The starting design was a 112-residue nanobody aimed at a DUF1433 domain-containing protein from Listeria. Its CDR2 lay along a target strand and reached an acidic helix, while CDR1, CDR3 and part of the framework covered the neighboring strands and loops. All structures and binding effects described here were computed rather than measured.

Target sequence: MKHLENRALFNEQKEKVTLYLKHNIPDFKTVTFTNEEFNPIGISIDGYINTDKNLSFTAGKDVKIFSCSDELDKMFKEPRKGYDEILSGLKSYED

Starting nanobody: EVQLVESGGGLVQAGGSLRLSCVASGISVSEGIFAWYRQPPGNERDWVATIARRGTDYADSVKGRFTVSRDNAKNTLYLQMNSLEPEDTATYYCWDNKSSIWGQGTLVTVSS

In silico complex, binder last:
Amino acid sequence: MKHLENRALFNEQKEKVTLYLKHNIPDFKTVTFTNEEFNPIGISIDGYINTDKNLSFTAGKDVKIFSCSDELDKMFKEPRKGYDEILSGLKSYED
Amino acid sequence: EVQLVESGGGLVQAGGSLRLSCVASGISVSEGIFAWYRQPPGNERDWVATIARRGTDYADSVKGRFTVSRDNAKNTLYLQMNSLEPEDTATYYCWDNKSSIWGQGTLVTVSS
């Protein structure tokens, strides 16, 4: 069932994007996803945070690539952690 | 109107290096996701690399040899190609995710 597999894949990726945003943005409140698609770069997921469409982003698979508006970029804490780094930290904490 | 113009292609010997440029207009390279593709003679376009505001990604065949980067002030993307092999011979294109626009391409020929 390709469309069911695609839905599950996109939902998994949206969860990864949400974790990435929560961890890296101290003022994070909500995320709204606006588009999801396969295209030449693979997976592309669009959205915005905190009900503000000016705080917009696009993310690739596993958040390996991430682009956003200047306004959203300013909200990130530094140094910014990648998704894999966040996962590693969470696993250590759970132990 | 979005336009992408590639340049910097040419003839280079195996083991050599070359830097390609992609000048964007009508869209900002700082906020977008962009990719480099290549089309070997008589073949389909193959993905090479992707660059975003945060992060880069590479095809396995070019990892460690190619580096994608950008200059926001010049609104330009770069592809630095090192340790070139004859199999890297292709027309190289840049691509914009938001508009789905392709550039016109620049030819790279790697001689053995």

Numbering runs sequentially along each chain, not by an antibody scheme. The binder's R53 and R54 made backbone hydrogen bonds with target F66, and their side chains reached acidic residues. Binder I33, T50 and A52 gathered around target I65, while binder Y37 and W95 met the loop carrying target P40 and I41. Each change was made on the parent sequence, meaning the best design up to that point, and compared with it.

The first round tried R54W in CDR2, and predicted binding was stronger. The arginine had formed salt bridges with target D73 and E78, but it also lay against target R80, another positive charge. Tryptophan kept the backbone hydrogen bond to F66 and the packing against F66 and R80, and it hydrogen-bonded to D73. Replacing the charge repulsion with an aromatic face apparently outweighed losing the salt bridges. W54 went into the parent sequence.

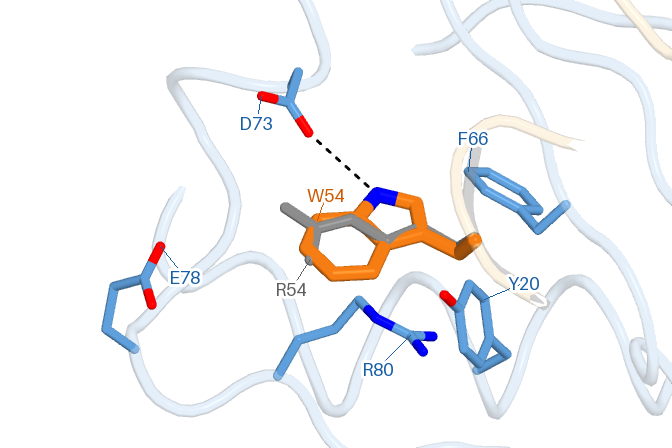
R54W beside target F66, D73, E78 and R80, with the old side chain in gray, the new one in orange and target residues in blue. Each close-up shows one of several predicted models, with close polar atoms joined by dashes; the text follows the consensus of the predictions, so the two can differ.

Next door, R53Y ranked far worse. R53 had formed salt bridges with target D70 and D73 and hydrogen-bonded to the backbone of C68. The variant could not be placed reliably on the target, so its own contacts are unknown. A neutral ring cannot pair with carboxylates as arginine does, which is the likely explanation.

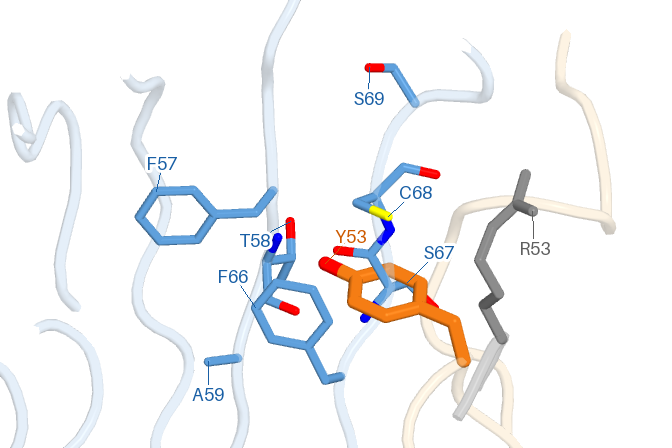
R53Y overlaid on the parent's pose, near target F66, S67, C68 and S69.

D57L, also in CDR2, was predicted to be strongly deleterious. The aspartate had rested against target K64 and formed a salt bridge with it. Leucine is of similar size but offers a lysine's charged tip nothing, and no dependable complex emerged. This spot seemed to need a polar partner.

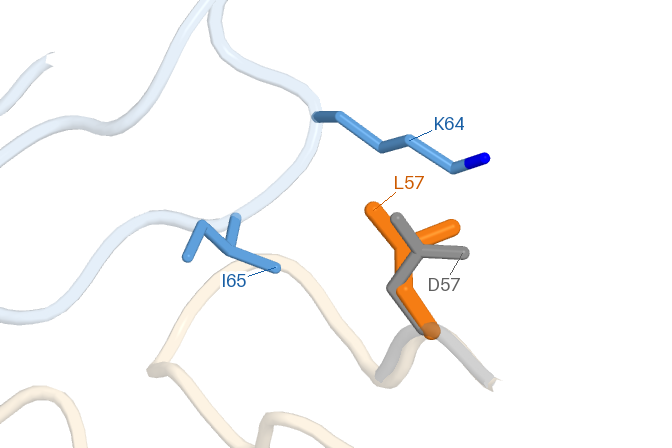
A52 was not the only CDR2 residue near these two, as this overlay of D57L on the parent's pose shows target K64 and I65.

With A52L, predicted binding was much weaker. The alanine's methyl group had fitted against target I65 and F66, right beside the backbone hydrogen bonds made by binder residues 53 and 54. The variant's binding mode was left unresolved, but a bigger side chain here would plausibly push those backbones apart.

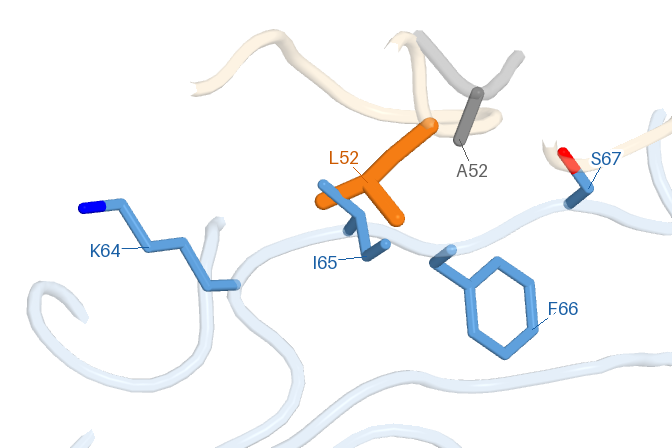
A52L overlaid on the parent's pose, next to target I65, F66 and S67.

W54Y ranked better than the parent sequence. Tyrosine preserved the backbone hydrogen bond to target F66, the packing against F66 and R80, and the hydrogen bond to D73. It also made close contact with D73. The smaller ring with a hydroxyl at its tip may simply have suited this partly aromatic, partly charged site more closely. Y54 was carried forward.

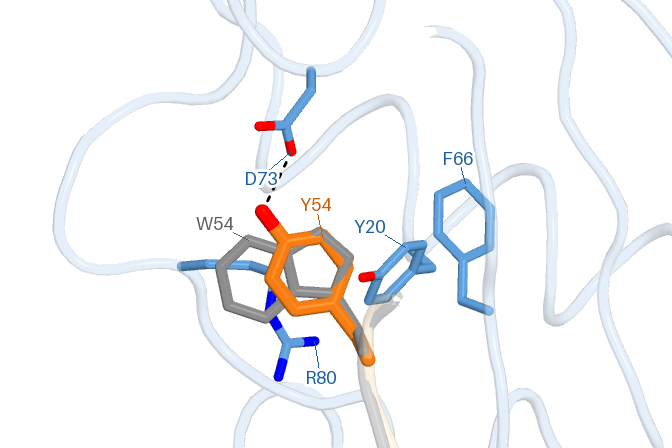
W54Y among target Y20, F66, D73 and R80.

In CDR3, N97Q was predicted to be neutral. Asparagine had hydrogen-bonded to target N39 and S44, and the longer glutamine kept only the bond to S44. An amide of either length seemed to satisfy this polar patch, and the parent sequence retained N97.

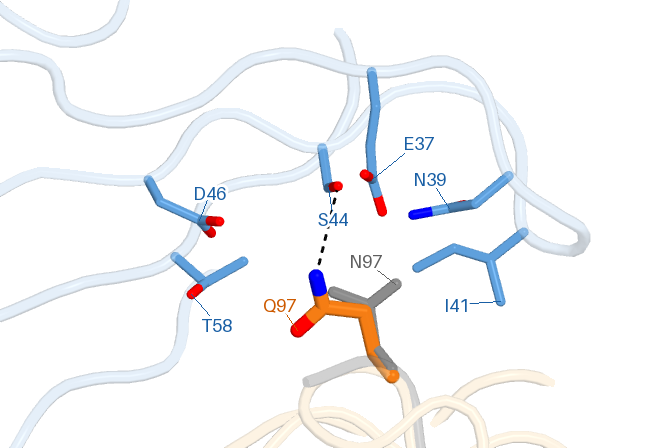
N97Q near target N39, S44 and D46.

T56V in CDR2 left predicted binding about the same. Threonine only grazed target K64 and I65, and so did valine. The two have nearly the same shape, and the hydroxyl appeared to contribute little to the interface. The change was not kept.

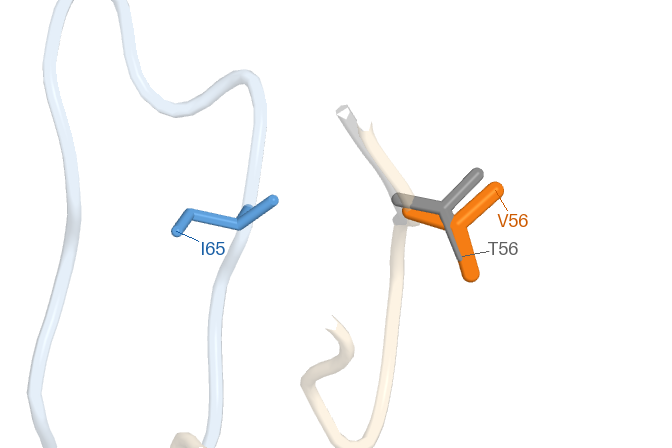
T56V next to target I65.

The next round tried I33W in CDR1, which ranked worse. Isoleucine had sat against target T58, I65 and S67. Tryptophan kept T58 and I65, left S67, and spread onto I41, S44, A59 and G60. Meanwhile, binder A52 lost its contacts with I65 and F66, and binder D57 no longer rested against K64. The bulky ring seems to have gained its extra surface by levering CDR2 away, a reminder that touching more of the target need not improve the fit.

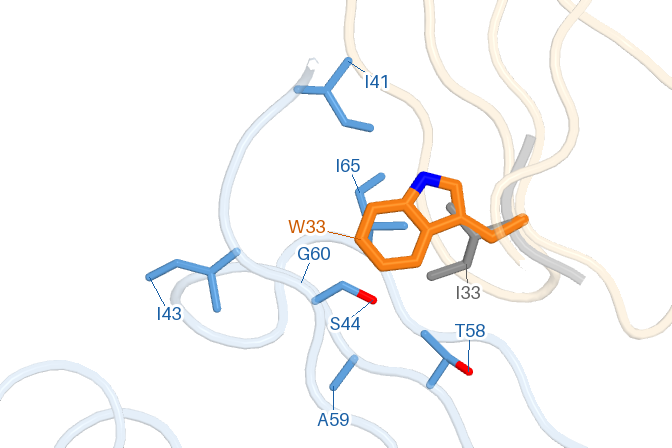
I33W among target I41, S44, T58, A59, G60 and I65.

For G32H, the predicted effect was neutral. This CDR1 residue hydrogen-bonded to target S67 through its backbone, and histidine did the same without adding a side-chain contact. There was evidently room for the ring but nothing for it to gain, so G32 stayed.

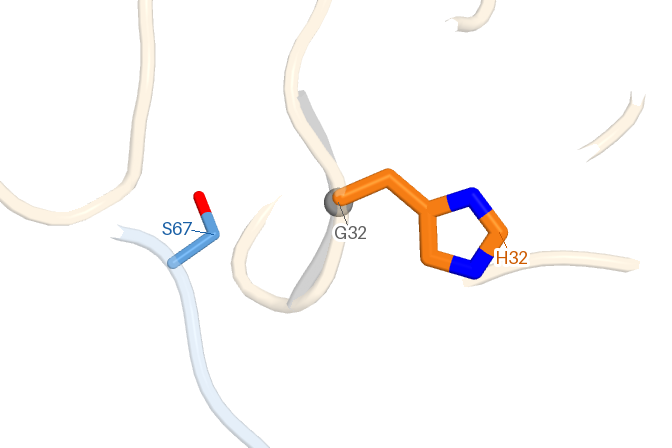
G32H beside target S67.

I33P gave stronger predicted binding. Proline held on to target T58, I65 and S67 and added I41, with none of the CDR2 losses seen with tryptophan. Nearby, binder E31 exchanged a hydrogen bond to the backbone of target D70 for one from its own backbone to S67. A compact nonpolar ring probably filled this space without crowding it, and proline may also have stiffened CDR1 in a useful shape. P33 joined Y54 in the parent sequence.

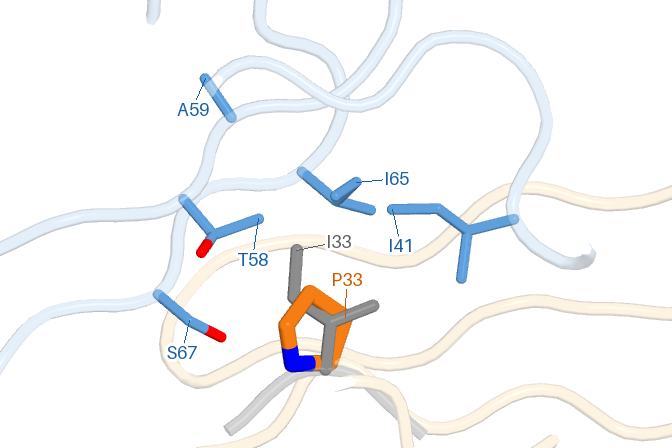
I33P against target I41, T58, I65 and S67.

Y54K was predicted to be highly deleterious, and the modelled complex was too uncertain to read contacts from. Lysine removed the ring that had lain against target F66 and R80 and brought a positive charge back toward R80. The original arginine was positive too, but its flat guanidinium group can stack on neighbors in a way that lysine's tip cannot, which may explain why it was tolerated.

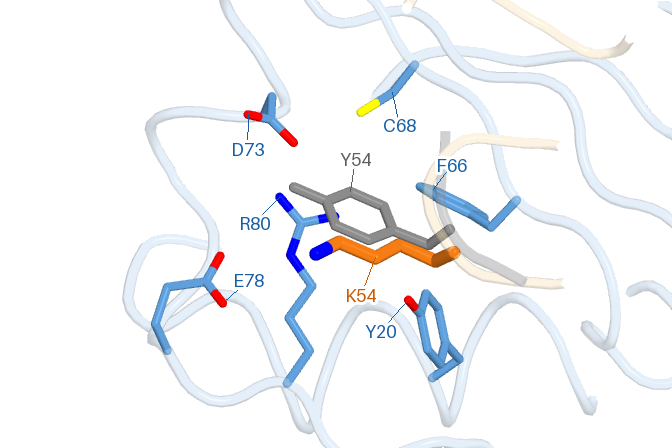
Y54K near target F66, D73, E78 and R80.

G55L, in CDR2, ranked much worse. The glycine had only brushed target K64 and I65, so the parent's contacts do not explain the result, and the variant had no trustworthy placement. Glycine can adopt backbone angles that leucine cannot, so the change may have distorted the turn that presents R53 and Y54, or simply lacked room.

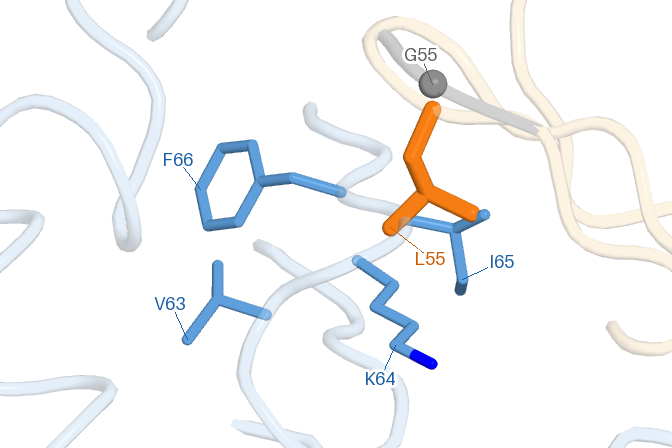
G55L overlaid on the parent's pose, alongside target K64, I65 and F66.

After E31V in CDR1, predicted binding was essentially unchanged. Valine kept the backbone hydrogen bond to target S67 and removed a negative charge that had sat near target D70. Elsewhere, binder K63 came close to target K64, another pairing of like charges. These effects may have canceled, or the repulsion at D70 may have been mild to begin with. The parent sequence kept E31.

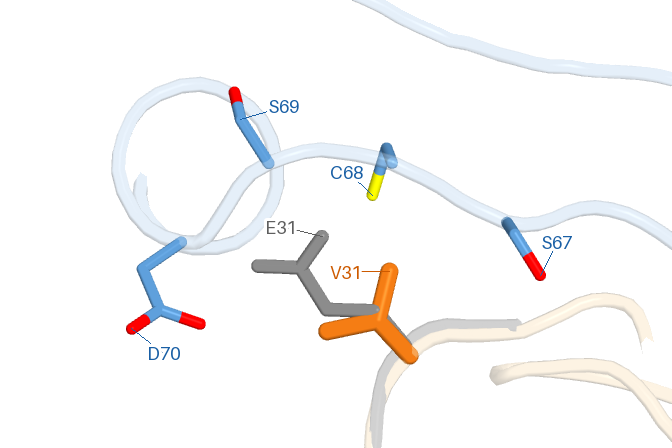
E31V near target S67, S69 and D70.

A52I ranked far below the parent sequence. Like leucine, isoleucine replaced the methyl group nestled against target I65 and F66, and it too gave no credible bound arrangement. Both residues are hydrophobic, so the trouble was probably their size.

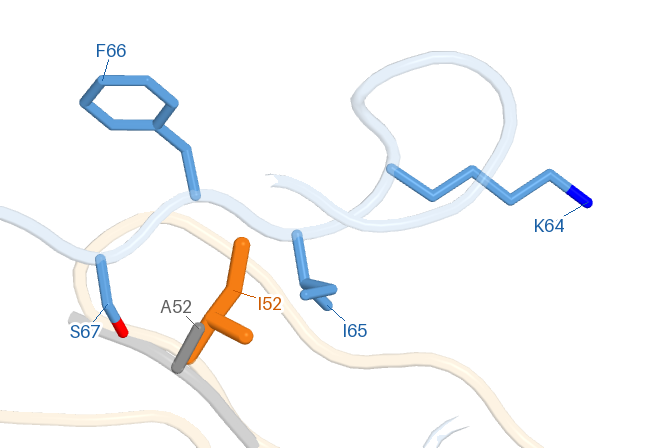
A52I overlaid on the parent's pose, next to target I65, F66 and S67.

Y54G made predicted binding far weaker, with no settled position on the target. Glycine could in principle still make the backbone hydrogen bond to target F66, but it has no side chain to cover F66 and R80 or reach D73. The backbone alone was apparently not enough, and extra loop flexibility may have added to the cost.

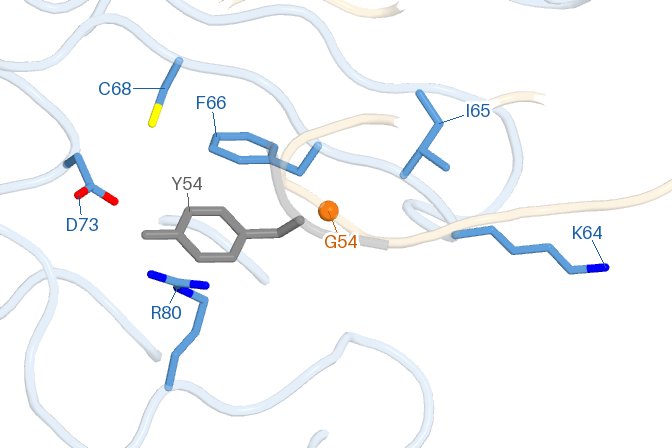
Y54G overlaid on the parent's pose, facing target F66, D73 and R80.

A35M, at the end of CDR1, was predicted to be severely deleterious. Alanine had made only glancing contact with target P40 and I41, and the variant's interface could not be modelled with confidence. Such light contact says little about the cause. One possibility is that methionine crowded the space where binder Y37 and W95 received that target loop.

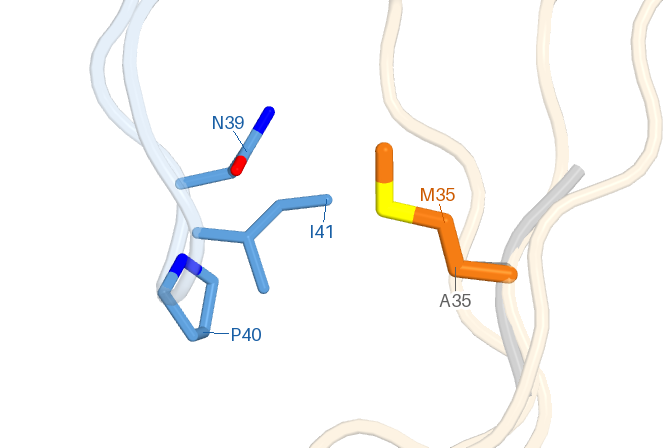
A35M near target N39, P40 and I41.

Y54S also ranked far worse, again without a reliable complex. Serine has a hydroxyl, as tyrosine does, but is probably too short to bring it to target D73 or to lie against F66 and R80. Taken together, the variants at this position suggested that a large, flat side chain mattered more than polarity alone.

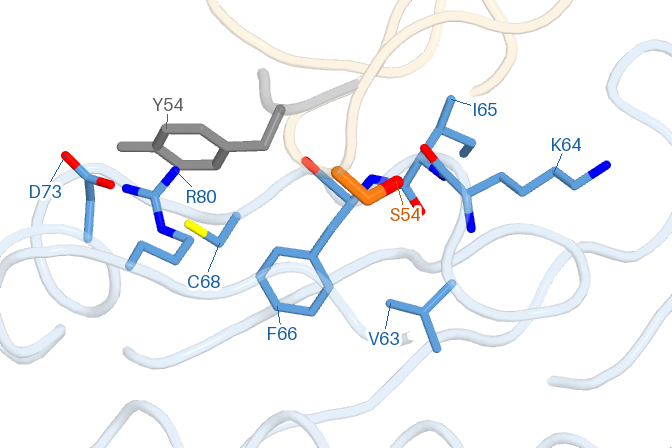
Y54S overlaid on the parent's pose, facing target F66, D73 and R80.

With N97L, predicted binding was much weaker. In the parent sequence at this stage, the asparagine hydrogen-bonded to target N39. Leucine is about the same size, but its side chain cannot hydrogen-bond, and the variant's placement was uncertain. Since glutamine had been tolerated, the polar group was likely what this site required.

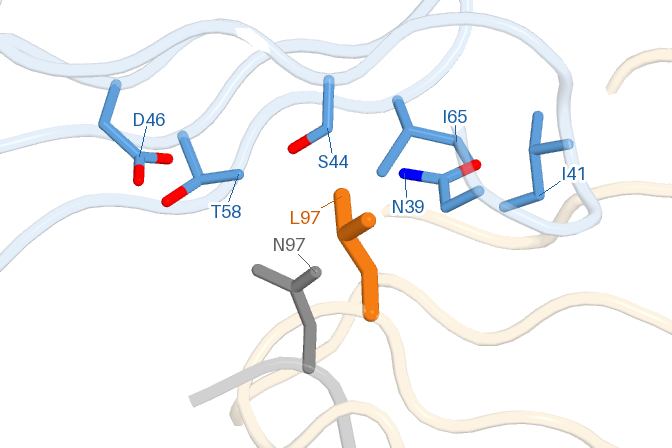
N97L near target N39, S44 and D46.

R53F was predicted to be strongly deleterious and yielded no convincing binding mode. Like tyrosine, phenylalanine gave up the salt bridges to target D70 and D73 and the side-chain hydrogen bond to the backbone of C68. Aromatic rings had helped at binder position 54, but position 53 faced an acidic patch that appeared to need the positive charge.

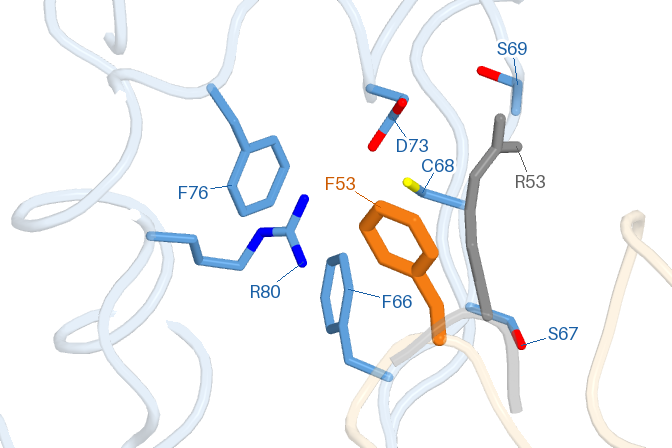
R53F overlaid on the parent's pose, near target S67, C68, S69 and D73.

The best design overall was I33P+R54Y, with the tyrosine reached by way of tryptophan. It ranked far better than the starting nanobody, and its interface was predicted with confidence.

Final nanobody: EVQLVESGGGLVQAGGSLRLSCVASGISVSEGPFAWYRQPPGNERDWVATIARYGTDYADSVKGRFTVSRDNAKNTLYLQMNSLEPEDTATYYCWDNKSSIWGQGTLVTVSS

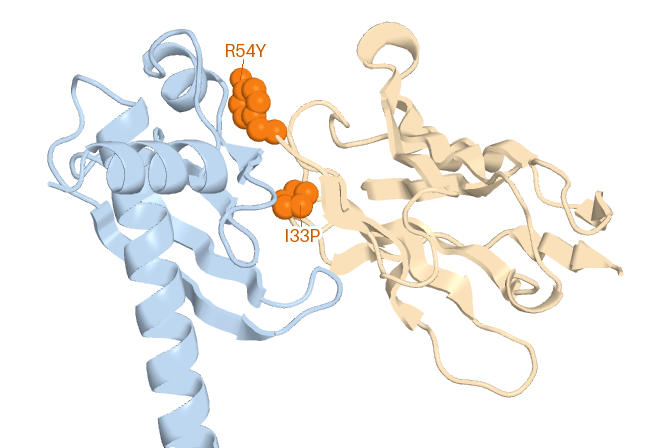
The whole final complex, with the target in pale blue, the binder in pale orange and the side chains changed by I33P+R54Y as orange spheres.

For this target, the predictions favored a CDR2 that pairs its backbone with target F66 and presents two different side chains. Binder position 53 did best as arginine, facing target D70 and D73. Position 54 did best as an aromatic, preferably tyrosine, lying against target F66 and R80 and hydrogen-bonding to D73. Around target I41, T58 and I65, a compact nonpolar residue was preferred at position 33, with proline ahead of isoleucine. The polar edges favored an amide at 97, near target N39 and S44, and aspartate at 57, beside target K64, although its salt bridge was absent from the final model. Binder Y37, W95 and W102 surrounded target P40 and T50 met I41 and I65, but none of these binder residues was varied.

The predictions argued against enlarging the binder's A35, A52 or G55, putting tryptophan at 33, or placing leucine at 57 or 97. They also disfavored aromatics at 53, and lysine or very small residues at 54. The changes tried at binder positions 31, 32 and 56 were tolerated but brought no predicted gain.